# Substitutions in a minibinder against a DUF2442 protein

The starting design was a 73-residue minibinder modelled against a DUF2442 domain-containing protein from Spirochaetales.

Starting design: SIHLSREFYQRLFKVSRKMLMTARREVGGRDPAALAEITARHDRLLEAFYREDVRAIAETFIDFVRYVAEQLQ

Target sequence: MNFSKENAKAKSVWFDDYNMWISLIDGRQLSVPKSYFPSFENASQSDLQNYELSGNGIGIHWDSLDEDLYVPNLLMQDTSVSDEKKRA

This is the structural model for those sequences.
């Protein structure tokens, strides 16, 4: 069983000044800088709050911003550029 | 290997969403029951993605695409 991908389904999404926050159905919370997503940079709070979940939270969609997130990818271990640790 | 799989899933994920949104726009107003079935097939595709079951992904993707095409004309 792949622990990092098990229960990789979003329950809710919210934004603060710098981050997108995703609450997962298993109680974990993810933070991702908004700057990683150019489509969010100039979006209004109304646009940012206007999202839809698909597949019981496997997907998050901002159709007005043409941004789509596949939640299991946010939990994958091969984001080597963002990995601050010098793991091979 | 795993990097290529992630990019592959993301690409198919976006394509399938765009087809669903086309179906909502073109089918939903005239045949809500057909749109509900399209949505259910899309959900099955998403579950196959979640399991990373390559055969199921291919089967459910083809099934989804064919059904959407039938409903569009």
């Amino acid at each position: 069983m792949n622990f990092s991908k098990e229960n990789a389904k979003a329950k809710s999404v919210w934004f603060d000044d710098y981050n997108m926050w995703i609450s997962l159905i298993d109680g974990r919370q993810l933070s991702v800088p908004k700057s990683y997503f150019p489509s969010f940079e100039n979006a209004s709070q109304s646009d940012l709050q206007n999202y839809e979940l698909s597949g019981n939270g496997i997907g998050i969609h901002w159709d007005s911003l043409d941004e789509d997130l596949y939640v299991p990818n946010l939990l994958m271990q091969d984001t080597s550029v963002s990995d601050e640790k010098k793991r091979a | 290997s795993i990097h290529l799989s992630r990019e592959f899933y993301q690409r198919l994920f976006k394509v399938s969403r765009k087809m669903l949104m086309t179906a909502r726009r073109e089918v939903g107003g005239r045949d809500p029951a057909a749109l509900a079935e399209i949505t259910a097939r899309h959900d099955r595709l998403l579950e196959a993605f979640y399991r990373e079951d390559v055969r199921a992904i291919a089967e459910t993707f083809i099934d989804f695409v064919r059904y959407v095409a039938e409903q569009l004309q």

The binder met the target mainly through its first two helices. Helix 1 laid Y9 and F13 against the target's strands, while its K14, R17, K18 and R24 paired with an acidic patch made of target E52, D63, D66 and D68. Helix 2 placed L46 by target S54 and G55, F49 by target Y70, and E47 and Y50 by the target's K5 to K9 segment.

All structures and outcomes here were computed, and none came from an assay. Each trial made a substitution in the incumbent, the best design up to that point, and was judged against it.

## Trial 1: F13K

Binder F13, in helix 1, rested against target G59, H61, D68, L69 and Y70. F13K was a large predicted loss for binding and was discarded. The variant could not be placed reliably on the target. The phenyl ring probably anchored the helix on these strands, where lysine would offer no flat face and its charge would be costly to bury.

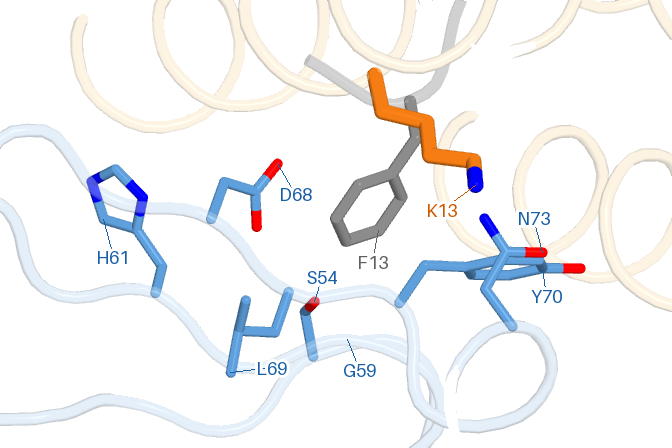
F13K near target G59, H61, D68, L69 and Y70, with the old side chain gray, the new one orange and target residues blue. Throughout, dashed lines are the polar contacts of just the one model drawn; the discussion ignores those that don't recur across predictions.

## Trial 2: R24F

Farther along helix 1, binder R24 formed a salt bridge with target E52. The R24F variant was predicted to bind far less strongly, so arginine stayed. No trustworthy arrangement of the complex emerged. Phenylalanine cannot pair with a carboxylate, which suggested that this part of the helix relied on a positive charge.

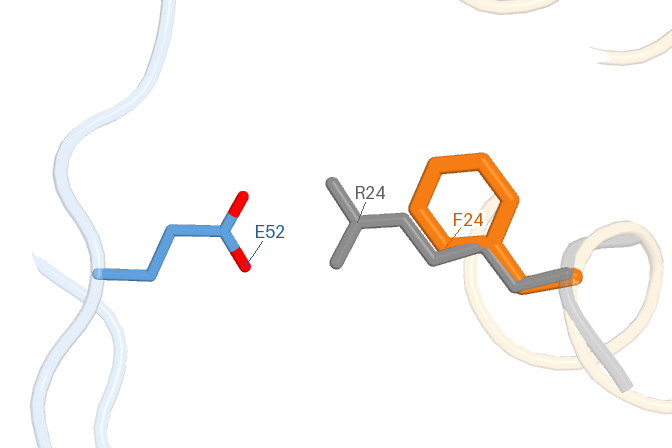
R24F beside target E52, with the variant laid onto the earlier design's pose.

## Trial 3: Q10S

Binder Q10, in helix 1, hydrogen-bonded to the backbone of target D68. With the incumbent as the baseline, Q10S left predicted affinity about level and was not adopted. Serine only grazed target N73, and binder R6 stopped packing against that residue. The glutamine's hydrogen bond appeared dispensable, perhaps because water could take its place.

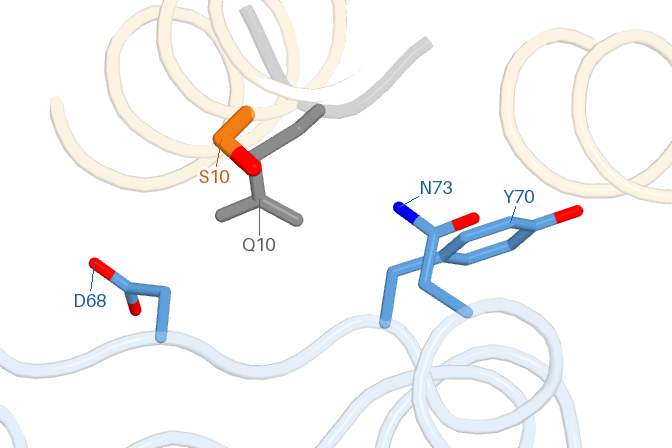
Q10S with target D68, Y70 and N73.

## Trial 4: L46F

Binder L46, in helix 2, sat against target S54 and G55. L46F was a computed loss for binding, and leucine was retained. The ring kept contact with target S54 but exchanged G55 for H61, while binder E52 lost its packing on target K5. The larger, stiffer side chain may have fitted this surface less well.

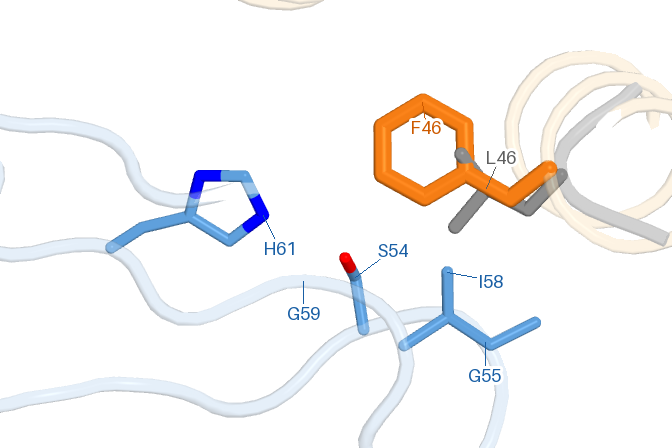
L46F among target S54, G55, I58 and H61.

## Trial 5: R6L

Early in helix 1, binder R6 leaned on target N73 and M76. The R6L variant was expected to bind less strongly and was set aside. Leucine still touched target N73 but met Q77 in place of M76. Its branched side chain may have been poorly shaped to keep the M76 contact.

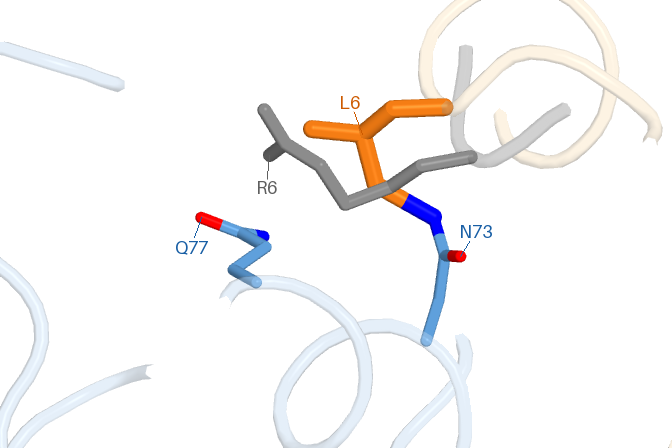
R6L with target N73 and Q77, the old binder laid onto the new pose.

## Trial 6: R6P

The same binder arginine, lying against target N73 and M76, was changed to proline. Relative to the incumbent, R6P raised predicted affinity and was carried forward. P6 packed against target M76, and its backbone hydrogen-bonded to target N73. Binder K14 also gained packing on target D68. Proline is often tolerated near the start of a helix, and its rigidity may have held the backbone in a favorable position.

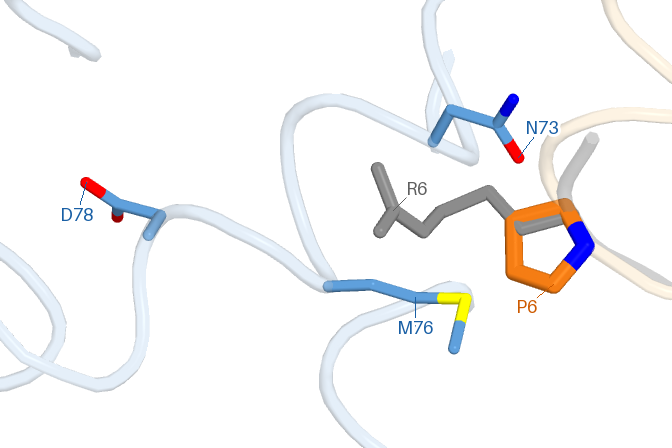
R6P with target N73, M76 and D78.

## Trial 7: R17M

Binder R17, in helix 1, formed salt bridges with target E52 and D63 and lay against H61 and D68. R17M was a predicted gain for binding and joined R6P in the incumbent. Methionine gave up the salt bridges and contacted target S54, H61 and D68. Binder M21 shifted from target D63 to H61, which binder F13 no longer touched. A bulky charged group beside target H61 may have cost more in crowding or lost hydration than its salt bridges returned.

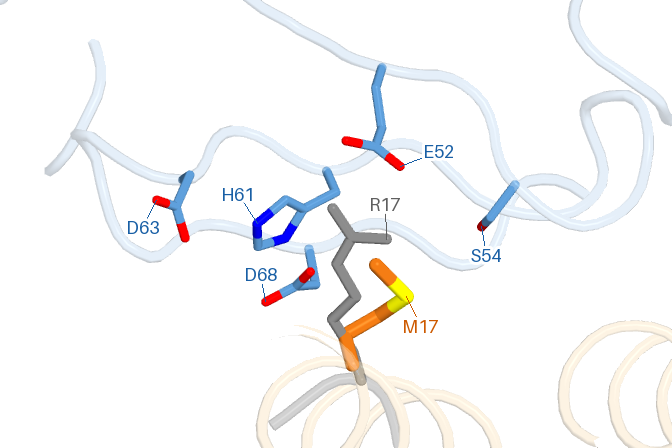
R17M among target E52, S54, H61, D63 and D68.

## Trial 8: M19I

Binder M19, in helix 1, had no persistent contact with the target. The M19I variant was predicted to bind about as strongly, and the incumbent stood. Isoleucine likewise made no lasting contact, so this exchange of hydrophobic residues probably had little bearing on the interface.

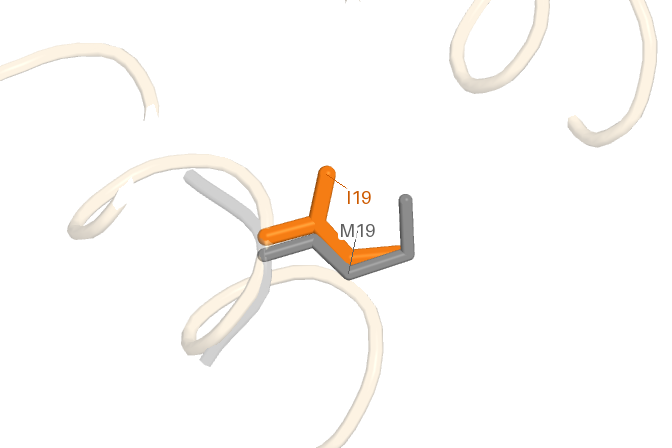
M19I, with no target residue close enough to be drawn.

## Trial 9: K14M

Binder K14, in helix 1, formed salt bridges with target D66 and D68, hydrogen-bonded to the D66 backbone and packed along D68. Against the incumbent, K14M lowered modelled affinity and was dropped. Methionine merely brushed target D68. Because it has much of lysine's length, the missing charged, hydrogen-bonding tip was the likely cause.

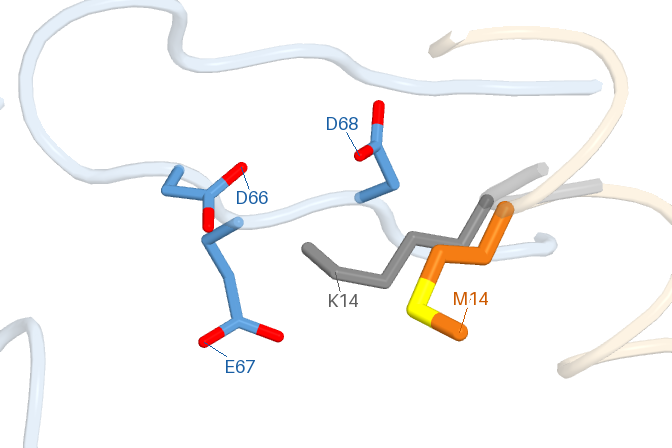
K14M with target D66, E67 and D68.

## Trial 10: K14N

Binder K14, still paired with target D66 and D68, was next changed to asparagine. K14N was a predicted loss for binding, so lysine remained. Asparagine made only marginal contact with target D68. Polarity alone seemed insufficient, since a short, neutral amide lacks the reach and charge to bridge these aspartates.

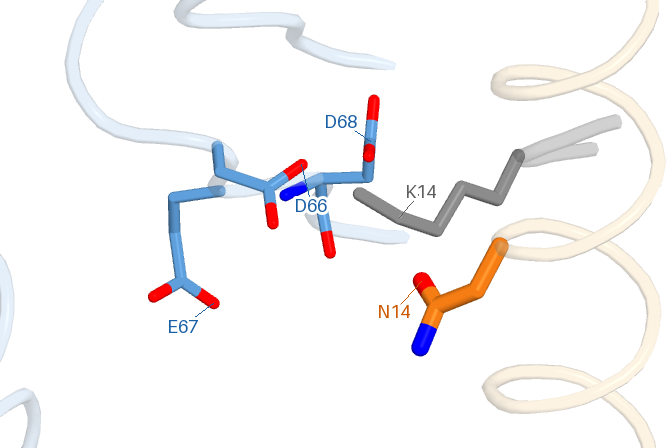
K14N with target D66, E67 and D68.

## Trial 11: Y50H

Binder Y50, in helix 2, hydrogen-bonded to the backbone of target N7 and A8 and nestled against A8, K9, I58 and P72. The Y50H variant was computed to bind less strongly and was not kept. Histidine bonded to the backbone of target K5 and touched E6, K9 and I58, while binder E52 gained packing on target K5. The polar imidazole may have been an unfavorable neighbor for hydrophobic target I58, though the contacts did not settle the cause.

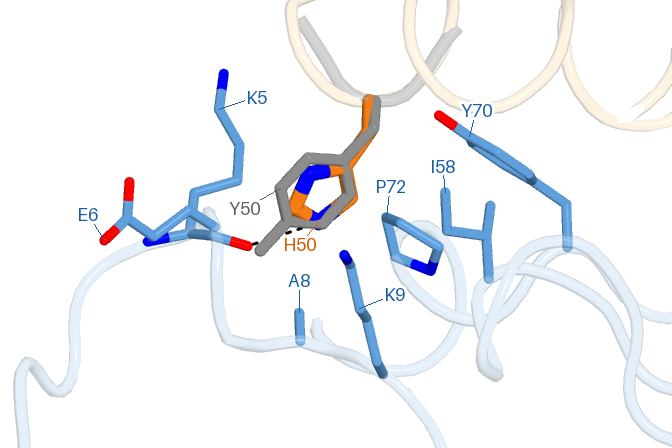
Y50H among target K5, E6, A8, K9, I58 and P72.

## Trial 12: E47W

Binder E47, in helix 2, formed a salt bridge with target K9. With the incumbent as the baseline, E47W lowered predicted affinity and was rejected. Tryptophan only skimmed target K9 and I58, and binder L46 lost contact with I58. The substitution apparently sacrificed a charge pair without finding a surface for the large ring.

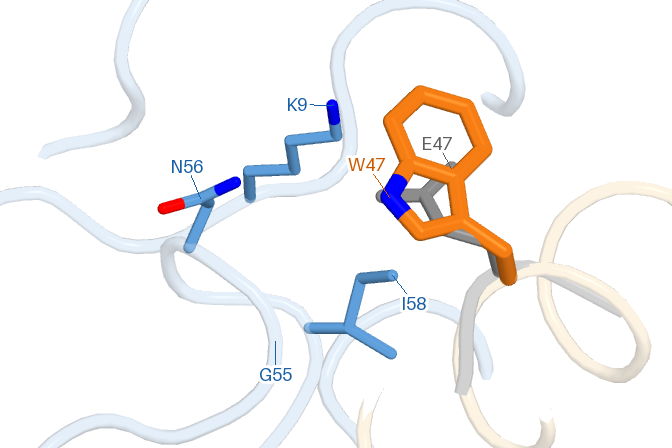
E47W with target K9, G55, N56 and I58.

## Trial 13: L46N

In the incumbent, binder L46 contacted target S54, G55 and I58. L46N was a modelled loss for binding, and leucine stayed. Asparagine hydrogen-bonded to target S54 and still touched G55 and I58, and binder E52 gained contacts with target K5 and Y70. However, binder E47 lost its salt bridge to target K9, and binder Y50 lost its hold on target A8. The new contacts probably did not compensate for a less hydrophobic residue and these disturbed neighbors.

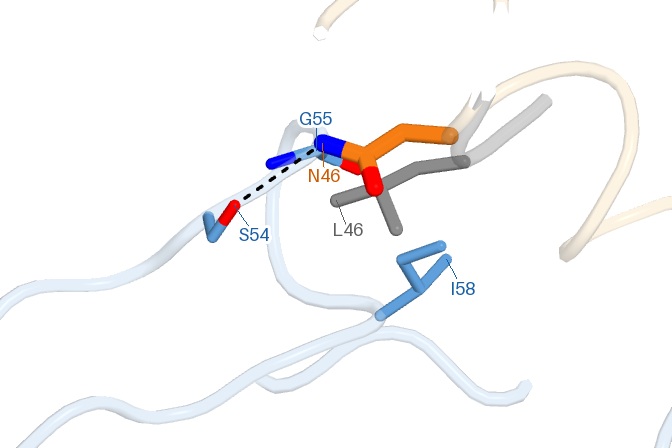
L46N with target S54, G55 and I58.

## Trial 14: M17S

Binder M17 lay against target S54, H61 and D68. The M17S variant was expected to bind about as strongly, so methionine was retained. Serine hydrogen-bonded to target H61 and D68. Binder F13, M21 and D43 gained contacts with target I60, D63 and G55, respectively. These interactions may have offset methionine's packing, consistent with the gain in trial 7 coming largely from removing arginine.

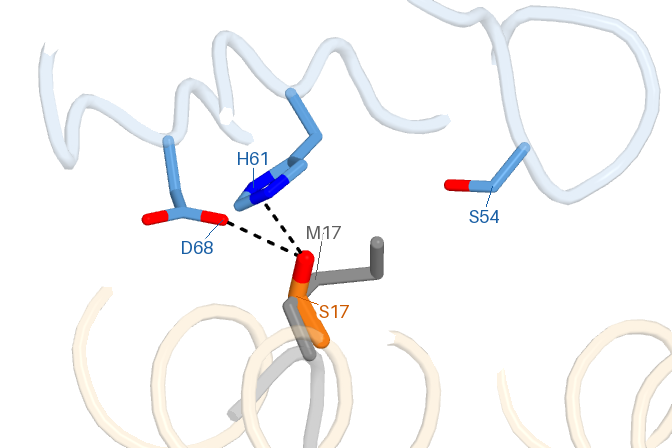
M17S with target S54, H61 and D68.

## Trial 15: F49M

Binder F49, in helix 2, packed against target Y70 and hydrogen-bonded to it through its own backbone. Compared with the incumbent, F49M raised computed affinity and was carried forward with R6P and R17M. Methionine preserved those interactions. Binder Y50 gained a backbone hydrogen bond to target Y70, and binder F13 gained packing on target I60. A flexible side chain may have let the helices settle more closely against the strands.

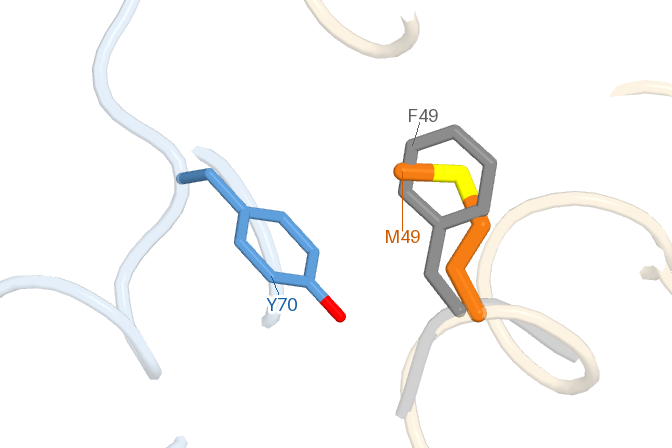
F49M beside target Y70.

## Trial 16: R24K

Binder R24 still formed its salt bridge with target E52. R24K was predicted to be roughly binding-neutral and was not adopted. Lysine maintained the bridge, although binder Y50 lost a hydrogen bond to the backbone of target E6. Together with R24F, this suggested that positive charge mattered more here than arginine's particular shape.

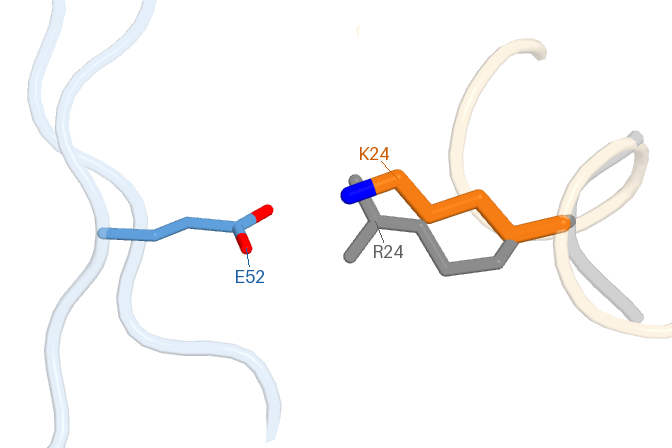
R24K beside target E52.

## Trial 17: K14R

Binder K14 continued to bridge target D66 and D68. The K14R variant was modelled as binding about as strongly, leaving the incumbent unchanged. Arginine reproduced the salt bridges, the hydrogen bond to the target's D66 backbone and the packing on D68. Either long, positive side chain seemed to serve.

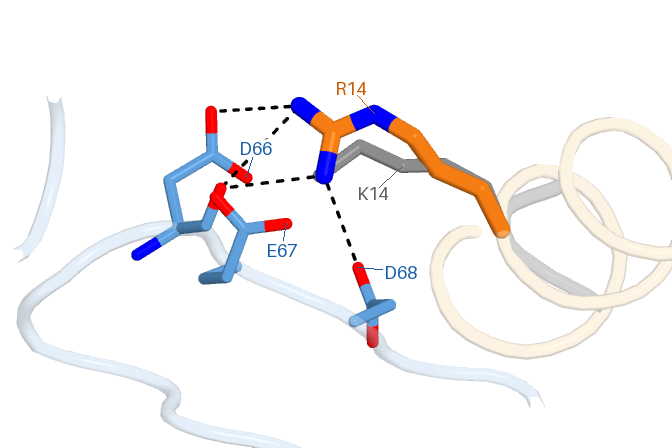
K14R with target D66, E67 and D68.

## Trial 18: Y50A

Binder Y50 now hydrogen-bonded to the target backbone from K5 through A8 and packed against target E6, A8, K9, I58 and P72. Its own backbone bonded to target Y70. Y50A kept predicted affinity near the incumbent's baseline and was not taken forward. Alanine retained only the packing on target I58 and the backbone bond to Y70. The contacts did not explain why so much could be removed at so little cost, but histidine's earlier penalty seemed unlikely to reflect smaller size alone.

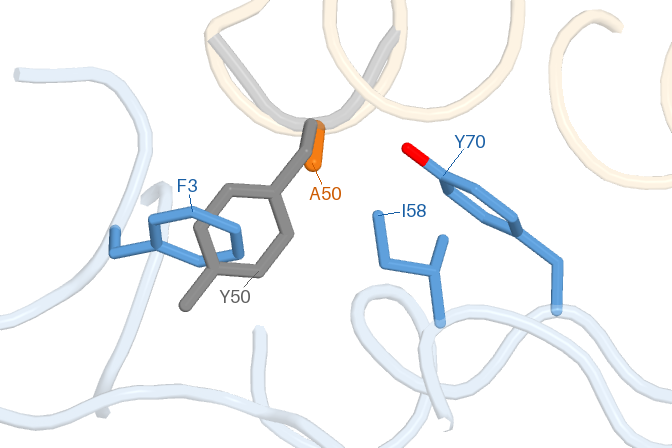
Y50A with target F3, I58 and Y70, the old binder laid onto the new pose.

## The best design

The best design overall was the incumbent from trial 15, carrying R6P, R17M and F49M. It ranked far above the start in predicted binding, and its interface was modelled with confidence.

Final sequence: SIHLSPEFYQRLFKVSMKMLMTARREVGGRDPAALAEITARHDRLLEAMYREDVRAIAETFIDFVRYVAEQLQ

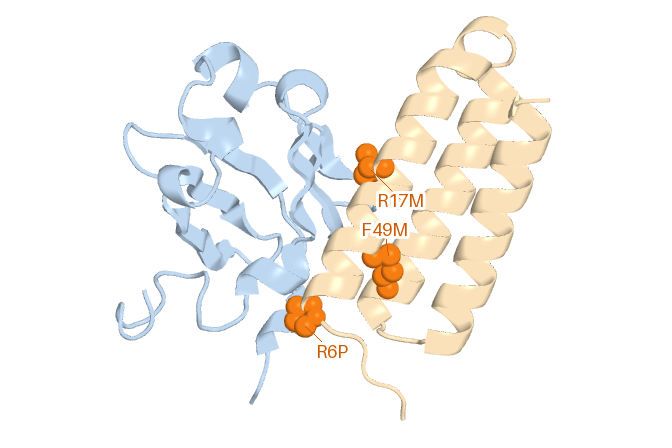
The whole final complex, with the target pale blue, the binder pale orange and the side chains that differ from the start as orange spheres.

## What this target wants from a binder

On helix 1, the predictions favored keeping the aromatic F13 against the target's strands around G59, I60 and D68 to Y70. They also favored lysine or arginine at binder position 14, facing target D66 and D68, and at position 24, facing target E52. Binder position 17, beside target H61, did better uncharged, with methionine and serine about equal. Proline was preferred at binder position 6, against target N73 and M76.

On helix 2, the predictions favored leucine at 46 against target S54 and I58, glutamate at 47 opposite target K9, and methionine at 49 against target Y70. Binder position 50 accepted tyrosine or alanine, and positions 10 and 19 tolerated the substitutions tried.

The binder changes to avoid, by these predictions, were above all lysine at 13 and phenylalanine at 24. Neutral residues at 14, leucine at 6, phenylalanine or asparagine at 46, tryptophan at 47 and histidine at 50 were also disfavored.